The problem with this site is that it is greasy and charged at once. The target is a bacterial HicA family toxin of a type II toxin-antitoxin system, and the surface in question combines helix faces lined with leucine, alanine, cysteine and phenylalanine, a flexible C-terminal tail, and scattered arginines and glutamates. A binder has to fill the oily parts without burying a charge that has no partner. The binder here is a nanobody, and its edits were tried one design at a time, each against the best design so far, called the reference.

Everything below, structures and binding outcomes alike, was computed; nothing was measured at the bench.

Target sequence: MLERAQDHPSGVKFRELCALAECFGFFPVRQKGSHHIFKREGFQKLLNFQESGSMAKAYQVRQLLSALEELGVL

Starting nanobody: QVQLQESGGGLVQAGGSLRLSCAASGRTSGILGYGWFRQAPGKEREFVAAVILPGGSTYNADSVKGRFTISRDNAKNTVSLQMNSLKPEDTAVYYCAALTYNRSIRALYFYWGQGTQVTVSS

Predicted structure:
């Protein structure tokens, strides 16, 4: 099964976006309402993903990709 | 384009150990990292551990820290999960995942194996 996250809406589920973040060391530190807050050791920014339905939004995928690019892991 | 095959699952008593392996084949040159996920009956698939090839960093879910170790075999495109001090709540189908990145279109891809059953009896 092929699943992907990209800079364009692609049908990535919100849970899969969160799983991608975890694979790169962003772990949930709190949930504030529909907001899922992730923190990564060694990275000063938090990721804040607001859950709205089952699908991730394009801007959330862009947030993750940008963080990964800043980290140099892509 | 990437095929993954898990092995090493089975039945084990609580307190025991198992070692899962995952072999990657196909177009493996773009693999950025590997992960293990698991899914227990009636539950959603959850993260277990990952290794990111640049830098070799590993990450573990809190529920398995100190008990599970992900490692990569440098000789082959394989990743392993050493599972120690197993508990009944670790019972699940375990899935290997590979992460690839296509820079031209800024796309991350997951490739998933078919899963291997781990059953921990009390």
């Amino acid at each position: 099964m092929l699943e992907r996250a990209q800079d364009h809406p692609s049908g990535v589920k919100f849970r899969e976006l969160c799983a991608l973040a975890e694979c790169f060391g962003f772990f949930p530190v709190r949930q504030k309402g529909s907001h899922h807050i992730f923190k990564r050791e060694g990275f000063q920014k938090l990721l804040n993903f607001q859950e709205s339905g089952s699908m991730a939004k394009a801007y959330q995928v862009r947030q993750l990709l940008s963080a990964l690019e800043e980290l140099g892991v892509l | 384009q990437v095929q993954l095959q898990e092995s090493g699952g089975g039945l084990v008593q609580a307190g025991g150990s198992l070692r899962l392996s995952c072999a990657a084949s196909g177009r493996t040159s773009g693999i950025l990292g590997y992960g293990w996920f698991r899914q227990a009956p009636g539950k959603e698939r959850e993260f277990v551990a990952a290794v990111i090839l640049p830098g070799g960093s590993t990450y573990n879910a809190d529920s398995v820290k100190g008990r599970f170790t992900i490692s990569r075999d440098n000789a082959k495109n394989t990743v392993s999960l050493q599972m120690n001090s197993l508990k009944p709540e670790d019972t699940a189908v375990y899935y290997c995942a590979a992460l690839t990145y296509n820079r031209s279109i800024r796309a991350l891809y997951f490739y998933w194996g078919q899963g291997t059953q781990v059953t921990v009896s009390s």

Both chains are numbered sequentially as shown, so the nanobody numbers don't follow an antibody scheme.

In the starting model, binder Leu32 (CDR1), Ile52 (CDR2) and Leu99 (CDR3) gathered around target Phe24. Binder Tyr101 and Arg106, both in CDR3, reached the second helix around target Leu65 and Glu69. Framework residues Phe37, Glu44 and Phe47 covered the first helix, with Glu44 paired to target Arg15.

Design 1: Leu32 to Ala, Leu99 to Val

It would seem that Leu32 to Ala with Leu99 to Val leaves predicted affinity for the target higher. This pair became the reference. Leu32 had packed against target Phe24, and Ala32 only grazed it. Val99 kept its hold on Phe24 and exchanged target Cys23 for Leu20. Elsewhere, binder Pro54 picked up target Val73 and Leu74, while Glu44 lost its salt bridge to Arg15. Perhaps two smaller side chains let the loops settle closer to the tail, but the edits came together and can't be credited separately.

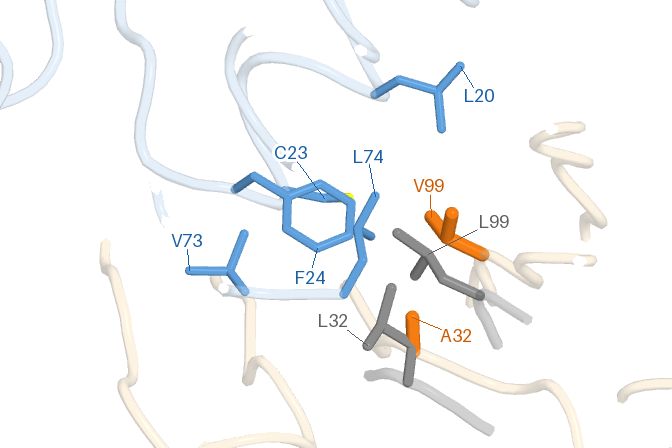
Close-up of Leu32 to Ala and Leu99 to Val, old side chains gray, new ones orange, and target Leu20, Cys23, Phe24, Val73 and Leu74 blue. Throughout, dashed lines are the polar contacts of just the one model drawn; some don't hold up in repeat predictions, and the text doesn't count them.

Design 2: Arg106 to Tyr

Tried Arg106 to Tyr; binding to the target drops, per model. The reference stayed as it was. Arg106, in CDR3, had packed on target Leu65 and formed a salt bridge with Glu69. Tyr106 still covered Leu65, added Arg62, and kept a hydrogen bond to Glu69. What disappeared was the charge pairing, along with a hydrogen bond from binder Arg103 to the backbone of target Leu74. Swapping a full charge for a neutral hydroxyl opposite a glutamate may account for the drop.

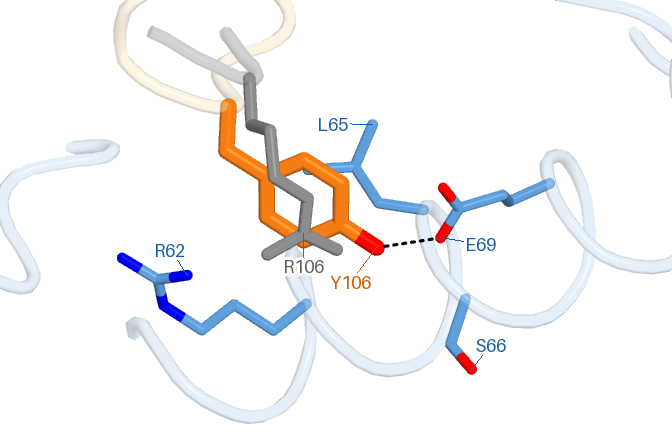
Close-up of Arg106 to Tyr, with target Arg62, Leu65, Ser66 and Glu69.

Design 3: Ile52 to Phe, Val99 to Tyr

Binding strength for the Ile52 to Phe, Val99 to Tyr variant seems far lower than for the reference, by prediction, so neither edit was kept. Ile52 in CDR2 and Val99 in CDR3 both sat against target Phe24. Phe52 held that contact and added Val73; Tyr99 held it too, but gave up Leu20 for Cys23. The nanobody shifted on the surface, and Pro54 lost Leu74. Two larger aromatic rings were probably too much bulk around Phe24, though the pair doesn't show which one mattered more.

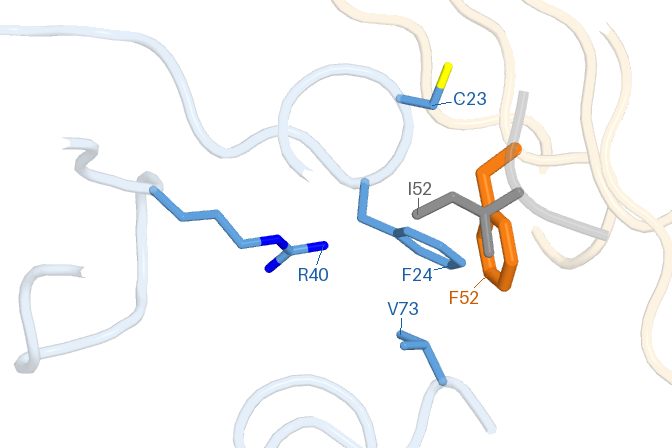
Close-up of Ile52 to Phe, with target Cys23, Phe24, Arg40 and Val73.

Design 4: Tyr101 to Leu

In the Tyr101 to Leu variant, the predicted interaction with the target was greatly weakened, and the reference did not change. Tyr101, in CDR3, had packed on target Leu65 and Leu74 and hydrogen-bonded to Glu69. Leu101 kept only Leu74. Binder Pro54 also let go of Val73 and Leu74. Leucine is greasy enough for this spot, but it lacks the breadth of an aromatic ring, which is likely why it could not span both the helix and the tail.

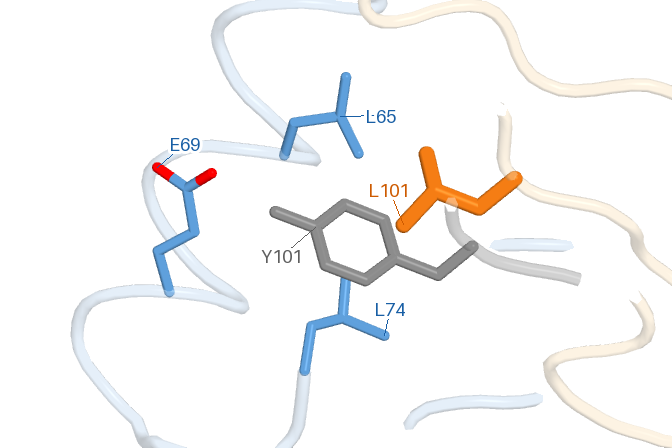
Close-up of Tyr101 to Leu, with target Leu65, Glu69 and Leu74.

Design 5: Val99 to Leu

Computed for Val99 to Leu: weaker binding to the target. Valine stayed in the reference. On paper the contacts improved: Leu99 kept target Leu20 and Phe24 and added Cys23, while framework Phe47 also gained Cys23. Yet the pose shifted. The contact list doesn't explain the loss. One possible reading is that leucine's extra size is awkward in a snug spot.

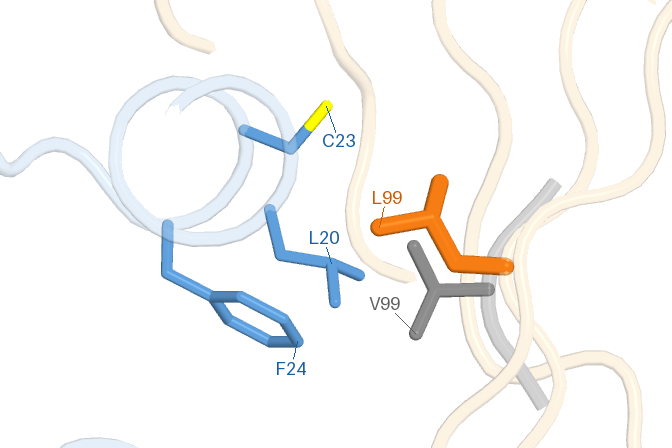
Close-up of Val99 to Leu, with target Leu20, Cys23 and Phe24.

Design 6: Pro54 to Lys

It would seem that Pro54 to Lys leaves predicted affinity for the target higher, and Lys54 joined the reference. Pro54, in CDR2, had packed on target Val73 and Leu74 in the C-terminal tail. Lys54 still packed on Val73, and its side chain now hydrogen-bonded to the backbone of Leu74. Ala32 also settled against Phe24. The likely gain is that lysine is long and can hydrogen-bond through its side chain, which proline cannot do.

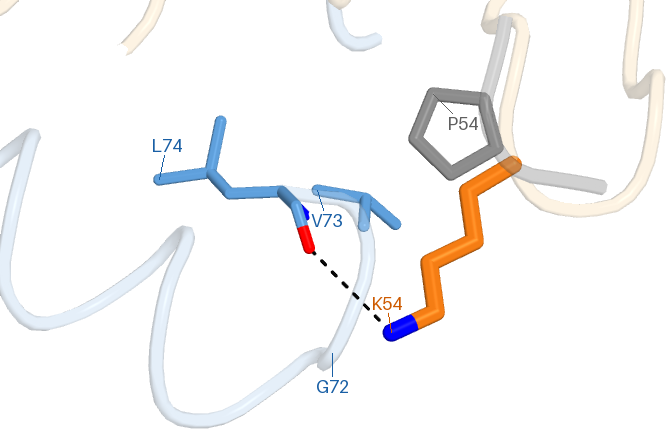
Close-up of Pro54 to Lys, with target Gly72, Val73 and Leu74.

Design 7: Phe110 to Ala

Tried Phe110 to Ala; binding to the target holds about steady, per model. The reference kept Phe110. That ring, late in CDR3, had packed on target Ala19, Leu20 and Cys23 along the first helix, and Ala110 touched only Leu20. Losing most of a phenylalanine's contacts at so little predicted cost suggests the ring was contributing less than its neighbors implied.

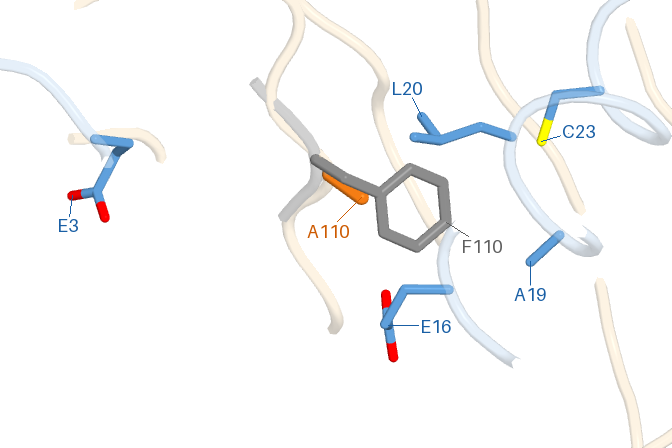
Close-up of Phe110 to Ala, with target Glu3, Glu16, Ala19, Leu20 and Cys23.

Design 8: Ile52 to Tyr

Binding strength for the Ile52 to Tyr variant seems far lower than for the reference, by prediction, so isoleucine stayed. Tyr52 kept both of Ile52's partners, target Phe24 and Val73, and even gained a hydrogen bond to Arg40. Binder Tyr59 moved onto Phe24 as well. Against that, Ala32 lost Phe24 and the whole pose shifted. Size is the probable culprit: the extra hydrogen bond did not make up for fitting a large ring where a compact aliphatic chain had been.

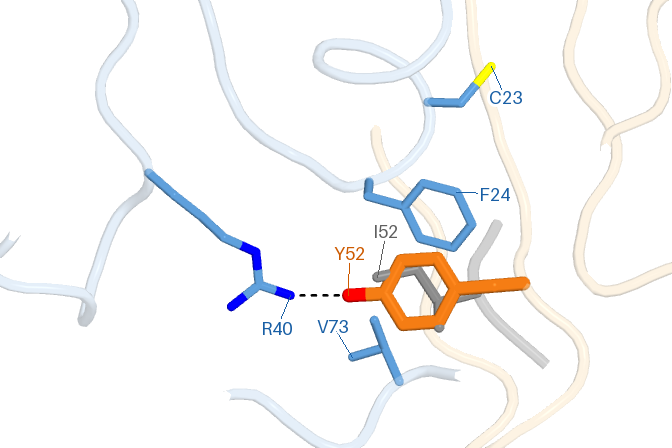
Close-up of Ile52 to Tyr, with target Cys23, Phe24, Arg40 and Val73.

Design 9: Gly33 to Met, Ile105 to Arg, Tyr109 to Leu, Phe110 to Tyr

In the variant with Gly33 to Met, Ile105 to Arg, Tyr109 to Leu and Phe110 to Tyr, the predicted interaction with the target was weakened. None of the four was kept. Met33, in CDR1, did gain packing on target Cys23 and Phe24. The CDR3 edits went the other way: Arg105 found no lasting partner, Leu109 lost Tyr109's packing and hydrogen bond to Arg4, and Tyr110 kept only glancing contacts where Phe110 had packed on Ala19, Leu20 and Cys23. The loss may reflect that thinner CDR3 contact, but four simultaneous edits can't be untangled.

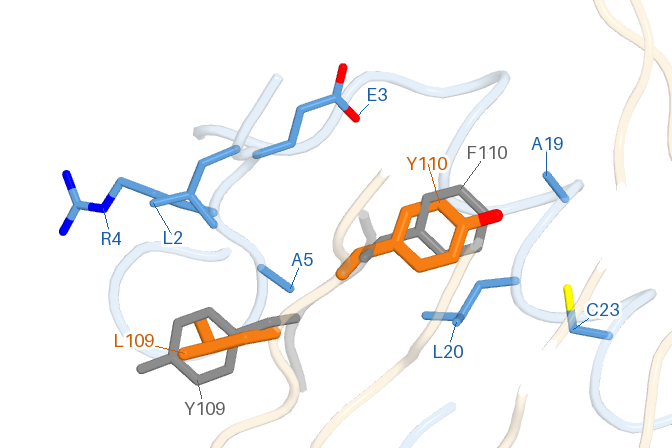
Close-up of Tyr109 to Leu and Phe110 to Tyr, with target Leu2, Glu3, Arg4, Ala5, Ala19, Leu20 and Cys23.

Design 10: Gly35 to Phe, Tyr101 to Arg

Computed for Gly35 to Phe with Tyr101 to Arg: far weaker binding to the target. The reference was unchanged. The model could not place this variant reliably, so there are no new contacts to read. In the reference, Gly35 lay close to target Cys23, while Tyr101 packed on Leu65 and Leu74 and hydrogen-bonded to Glu69. Replacing glycine with a bulky ring, or an aromatic with a charged chain beside two leucines, could each plausibly disrupt this, and the pair doesn't separate them.

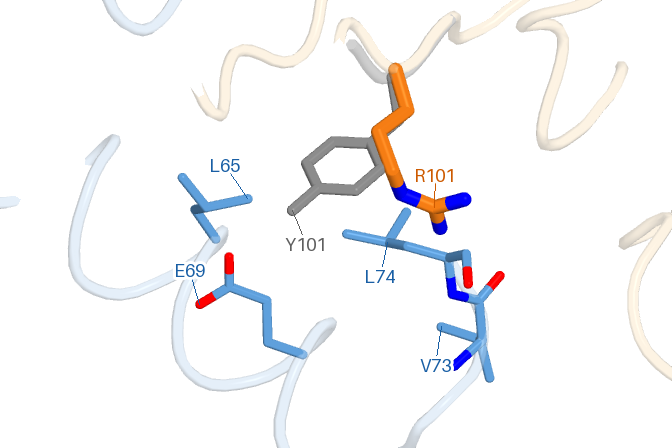
Close-up of Tyr101 to Arg, the variant laid onto the earlier design's pose, with target Leu65, Glu69, Val73 and Leu74.

Design 11: Ala50 to Asn, Leu108 to Arg

It would seem that Ala50 to Asn with Leu108 to Arg leaves predicted affinity for the target far lower. Both original residues stayed in the reference. Again, no trustworthy placement came out. Ala50, in CDR2, had packed on target Cys23, and Leu108, in CDR3, had sat among Leu20, Leu65 and Leu74. A positive charge set among three leucines is a likely problem, but Asn50 changed at the same time and may share the blame.

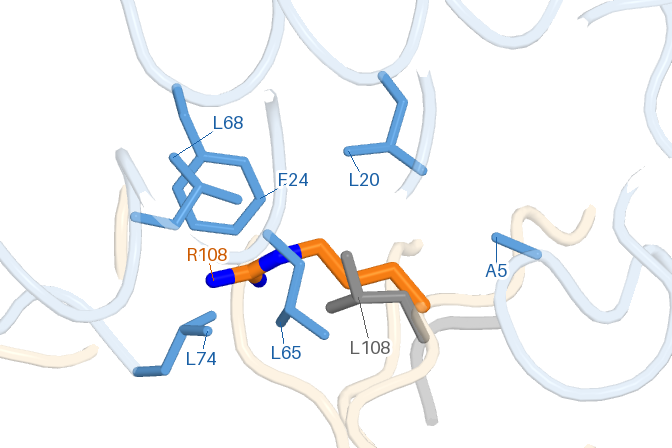
Close-up of Leu108 to Arg, the variant laid onto the earlier design's pose, with target Ala5, Leu20, Phe24, Leu65, Leu68 and Leu74.

Design 12: Lys54 to Arg

Tried Lys54 to Arg; binding to the target holds about steady, per model. Lysine remained in the reference. Arg54 reproduced both contacts, packing on target Val73 and hydrogen-bonding through its side chain to the backbone of Leu74. Since both residues are long, positively charged and able to hydrogen-bond, the even result is what one would expect.

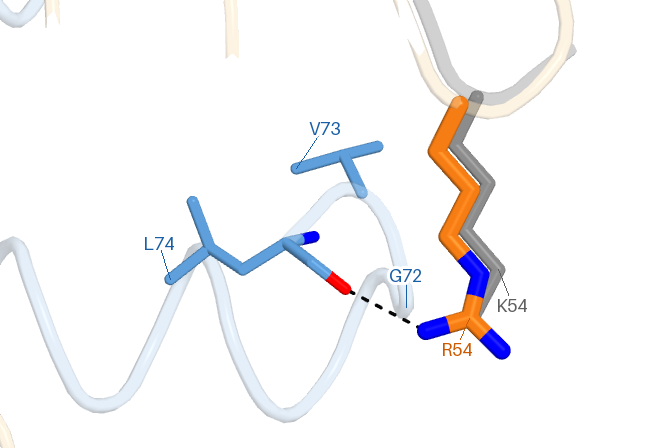
Close-up of Lys54 to Arg, with target Gly72, Val73 and Leu74.

Design 13: Arg103 to Trp, Ala107 to Tyr, Phe110 to Asn, Tyr111 to Thr

Binding strength for the variant with Arg103 to Trp, Ala107 to Tyr, Phe110 to Asn and Tyr111 to Thr seems far lower than for the reference, by prediction. All four CDR3 edits were dropped, and the model gave no dependable pose. In the reference, Arg103 had hydrogen-bonded to the backbone of target Leu74, Phe110 had packed on Ala19, Leu20 and Cys23, and Tyr111 had packed on Leu2. Those contacts were all put at risk together, so the result doesn't say which edit did the damage.

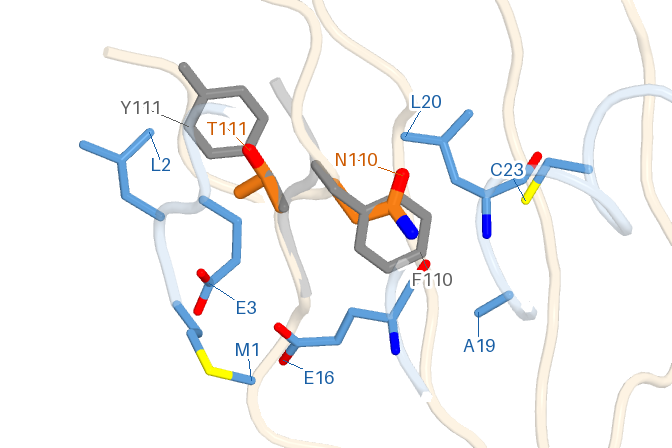
Close-up of Phe110 to Asn and Tyr111 to Thr, the variant laid onto the earlier design's pose, with target Met1, Leu2, Glu3, Glu16, Ala19, Leu20 and Cys23.

Design 14: Gly33 to Ser, Arg106 to Tyr, Ala107 to Thr, Phe110 to Ala

In the variant with Gly33 to Ser, Arg106 to Tyr, Ala107 to Thr and Phe110 to Ala, the predicted interaction with the target was strengthened, and all four edits entered the reference. Ser33's side chain hydrogen-bonded to the backbone of target Cys23, and the residue packed on Cys23 and Phe24. Tyr106 gave up Arg106's salt bridge with Glu69 but hydrogen-bonded to it and packed on Arg62, Leu65 and Glu69. Thr107 and Ala110 made only light contacts. Framework Trp112 gained a hydrogen bond to Glu16, while Tyr101 lost its own to Glu69 and Arg103 lost the Leu74 backbone. Arg106 to Tyr had lowered the prediction alone in an earlier reference, so its effect seems to depend on its surroundings. The gain belongs to the set.

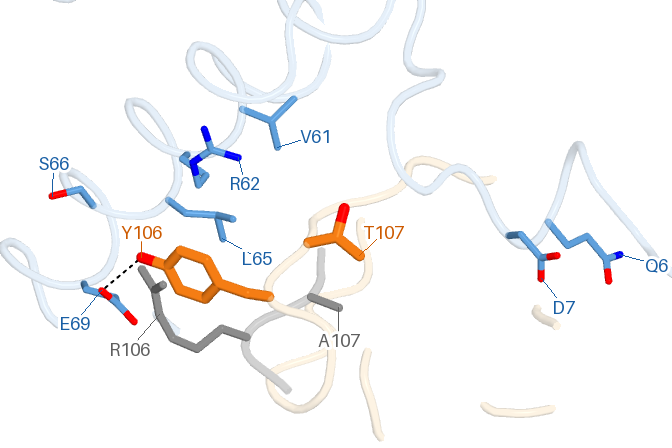
Close-up of Arg106 to Tyr and Ala107 to Thr, with target Gln6, Asp7, Val61, Arg62, Leu65, Ser66 and Glu69.

Design 15: Tyr101 to Trp

Computed for Tyr101 to Trp: nearly unaltered binding to the target. Tyrosine stayed in the reference. Trp101 packed on target Leu65 and Leu74 just as Tyr101 had. Tyr101 no longer had its hydrogen bond to Glu69 in this reference, so there was none to lose. A broad aromatic appears to be the main requirement here.

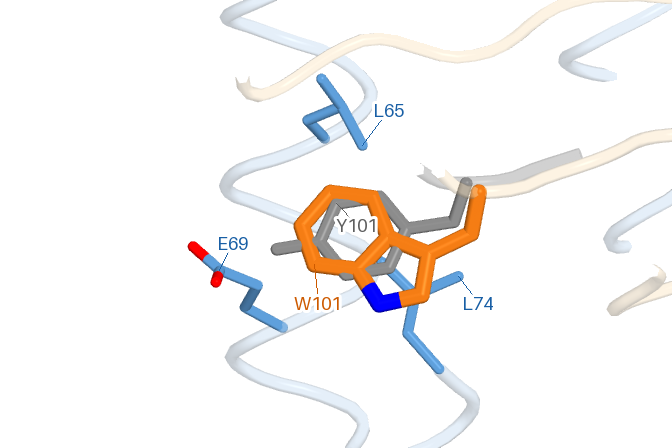
Close-up of Tyr101 to Trp, with target Leu65, Glu69 and Leu74.

Design 16: Gly35 to Ala, Ala50 to Ser

It would seem that Gly35 to Ala with Ala50 to Ser leaves predicted affinity for the target about where it was. The reference kept Gly35 and Ala50. Ala35 now packed on target Cys23, and Ser50 added a side-chain hydrogen bond to the Cys23 backbone. Ser33, however, lost its packing on that same cysteine. The gains and the loss may simply have offset each other.

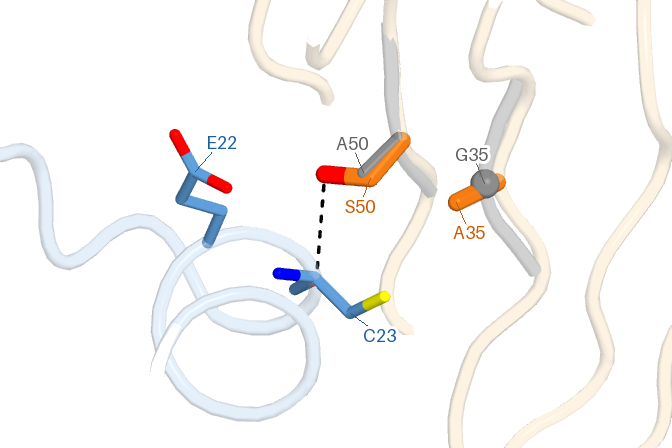
Close-up of Gly35 to Ala and Ala50 to Ser, with target Glu22 and Cys23.

Design 17: Ser33 to Ala, Lys54 to Val, Val99 to Leu, Thr107 to Glu

Tried Ser33 to Ala, Lys54 to Val, Val99 to Leu and Thr107 to Glu together; binding to the target drops sharply, per model. The reference stood. Ala33 kept target Phe24 but lost Cys23 and the hydrogen bond to its backbone. Val54 kept Val73 but lost the hydrogen bond to the Leu74 backbone. Leu99 let go of Phe24, and Glu107 only grazed Leu65. Tyr101 regained its hydrogen bond to Glu69, without rescuing the prediction. Losing two polar side chains that had hydrogen-bonded to the target probably hurt, but the shares can't be divided.

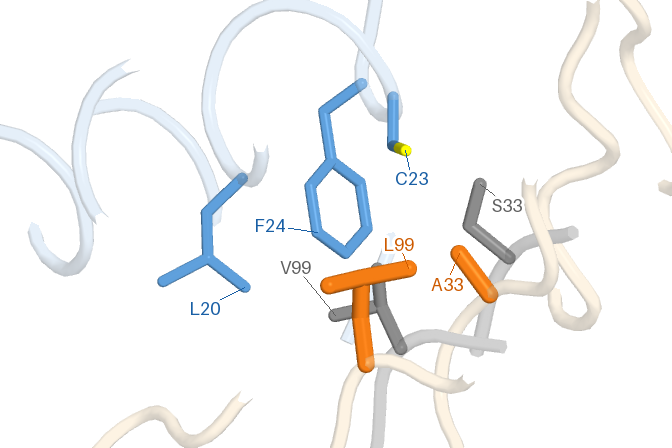
Close-up of Ser33 to Ala and Val99 to Leu, with target Leu20, Cys23 and Phe24.

Where it ended up

The overall best was design 14, predicted to bind far better than the starting nanobody, with a confidently modelled interface. It carries Leu32 to Ala, Gly33 to Ser, Pro54 to Lys, Leu99 to Val, Arg106 to Tyr, Ala107 to Thr and Phe110 to Ala.

Final nanobody: QVQLQESGGGLVQAGGSLRLSCAASGRTSGIASYGWFRQAPGKEREFVAAVILKGGSTYNADSVKGRFTISRDNAKNTVSLQMNSLKPEDTAVYYCAAVTYNRSIYTLYAYWGQGTQVTVSS

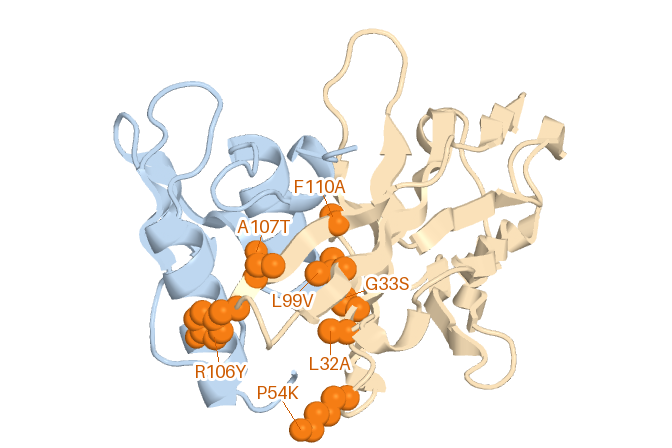
The whole final complex, target pale blue and nanobody pale orange, with side chains that differ from the start shown as orange spheres.

What this target wants from a binder

Around target Phe24, the predictions favor compact aliphatic side chains. Isoleucine at binder position 52 did better than tyrosine, and valine at 99 did better than leucine. Phenylalanine at 52 and tyrosine at 99 fell far behind as a pair. Extra contacts did not rescue the bulkier choices.

At the C-terminal tail, they favor a long, positively charged side chain at position 54 that can hydrogen-bond to the Leu74 backbone. Lysine and arginine came out about equal, and lysine beat proline. Valine there appeared only in a losing group.

Between target Leu65 and Leu74, position 101 calls for a broad aromatic. Tyrosine and tryptophan were level, while leucine was far worse. Position 108, among leucines, looks best left as leucine, though arginine was tried only alongside another edit.

Serine at 33 and tyrosine at 106 belong to the winning set, but neither was shown to help alone, and tyrosine at 106 lowered the prediction in an earlier background. Position 110 seems forgiving: alanine cost little there. Small residues at 35 and 50 were tolerated, whereas phenylalanine at 35 and asparagine at 50 each appeared in a pair that fared far worse.

Above all, the predictions advise against adding bulk near Phe24, and they give reason to be wary of placing charge among the leucines.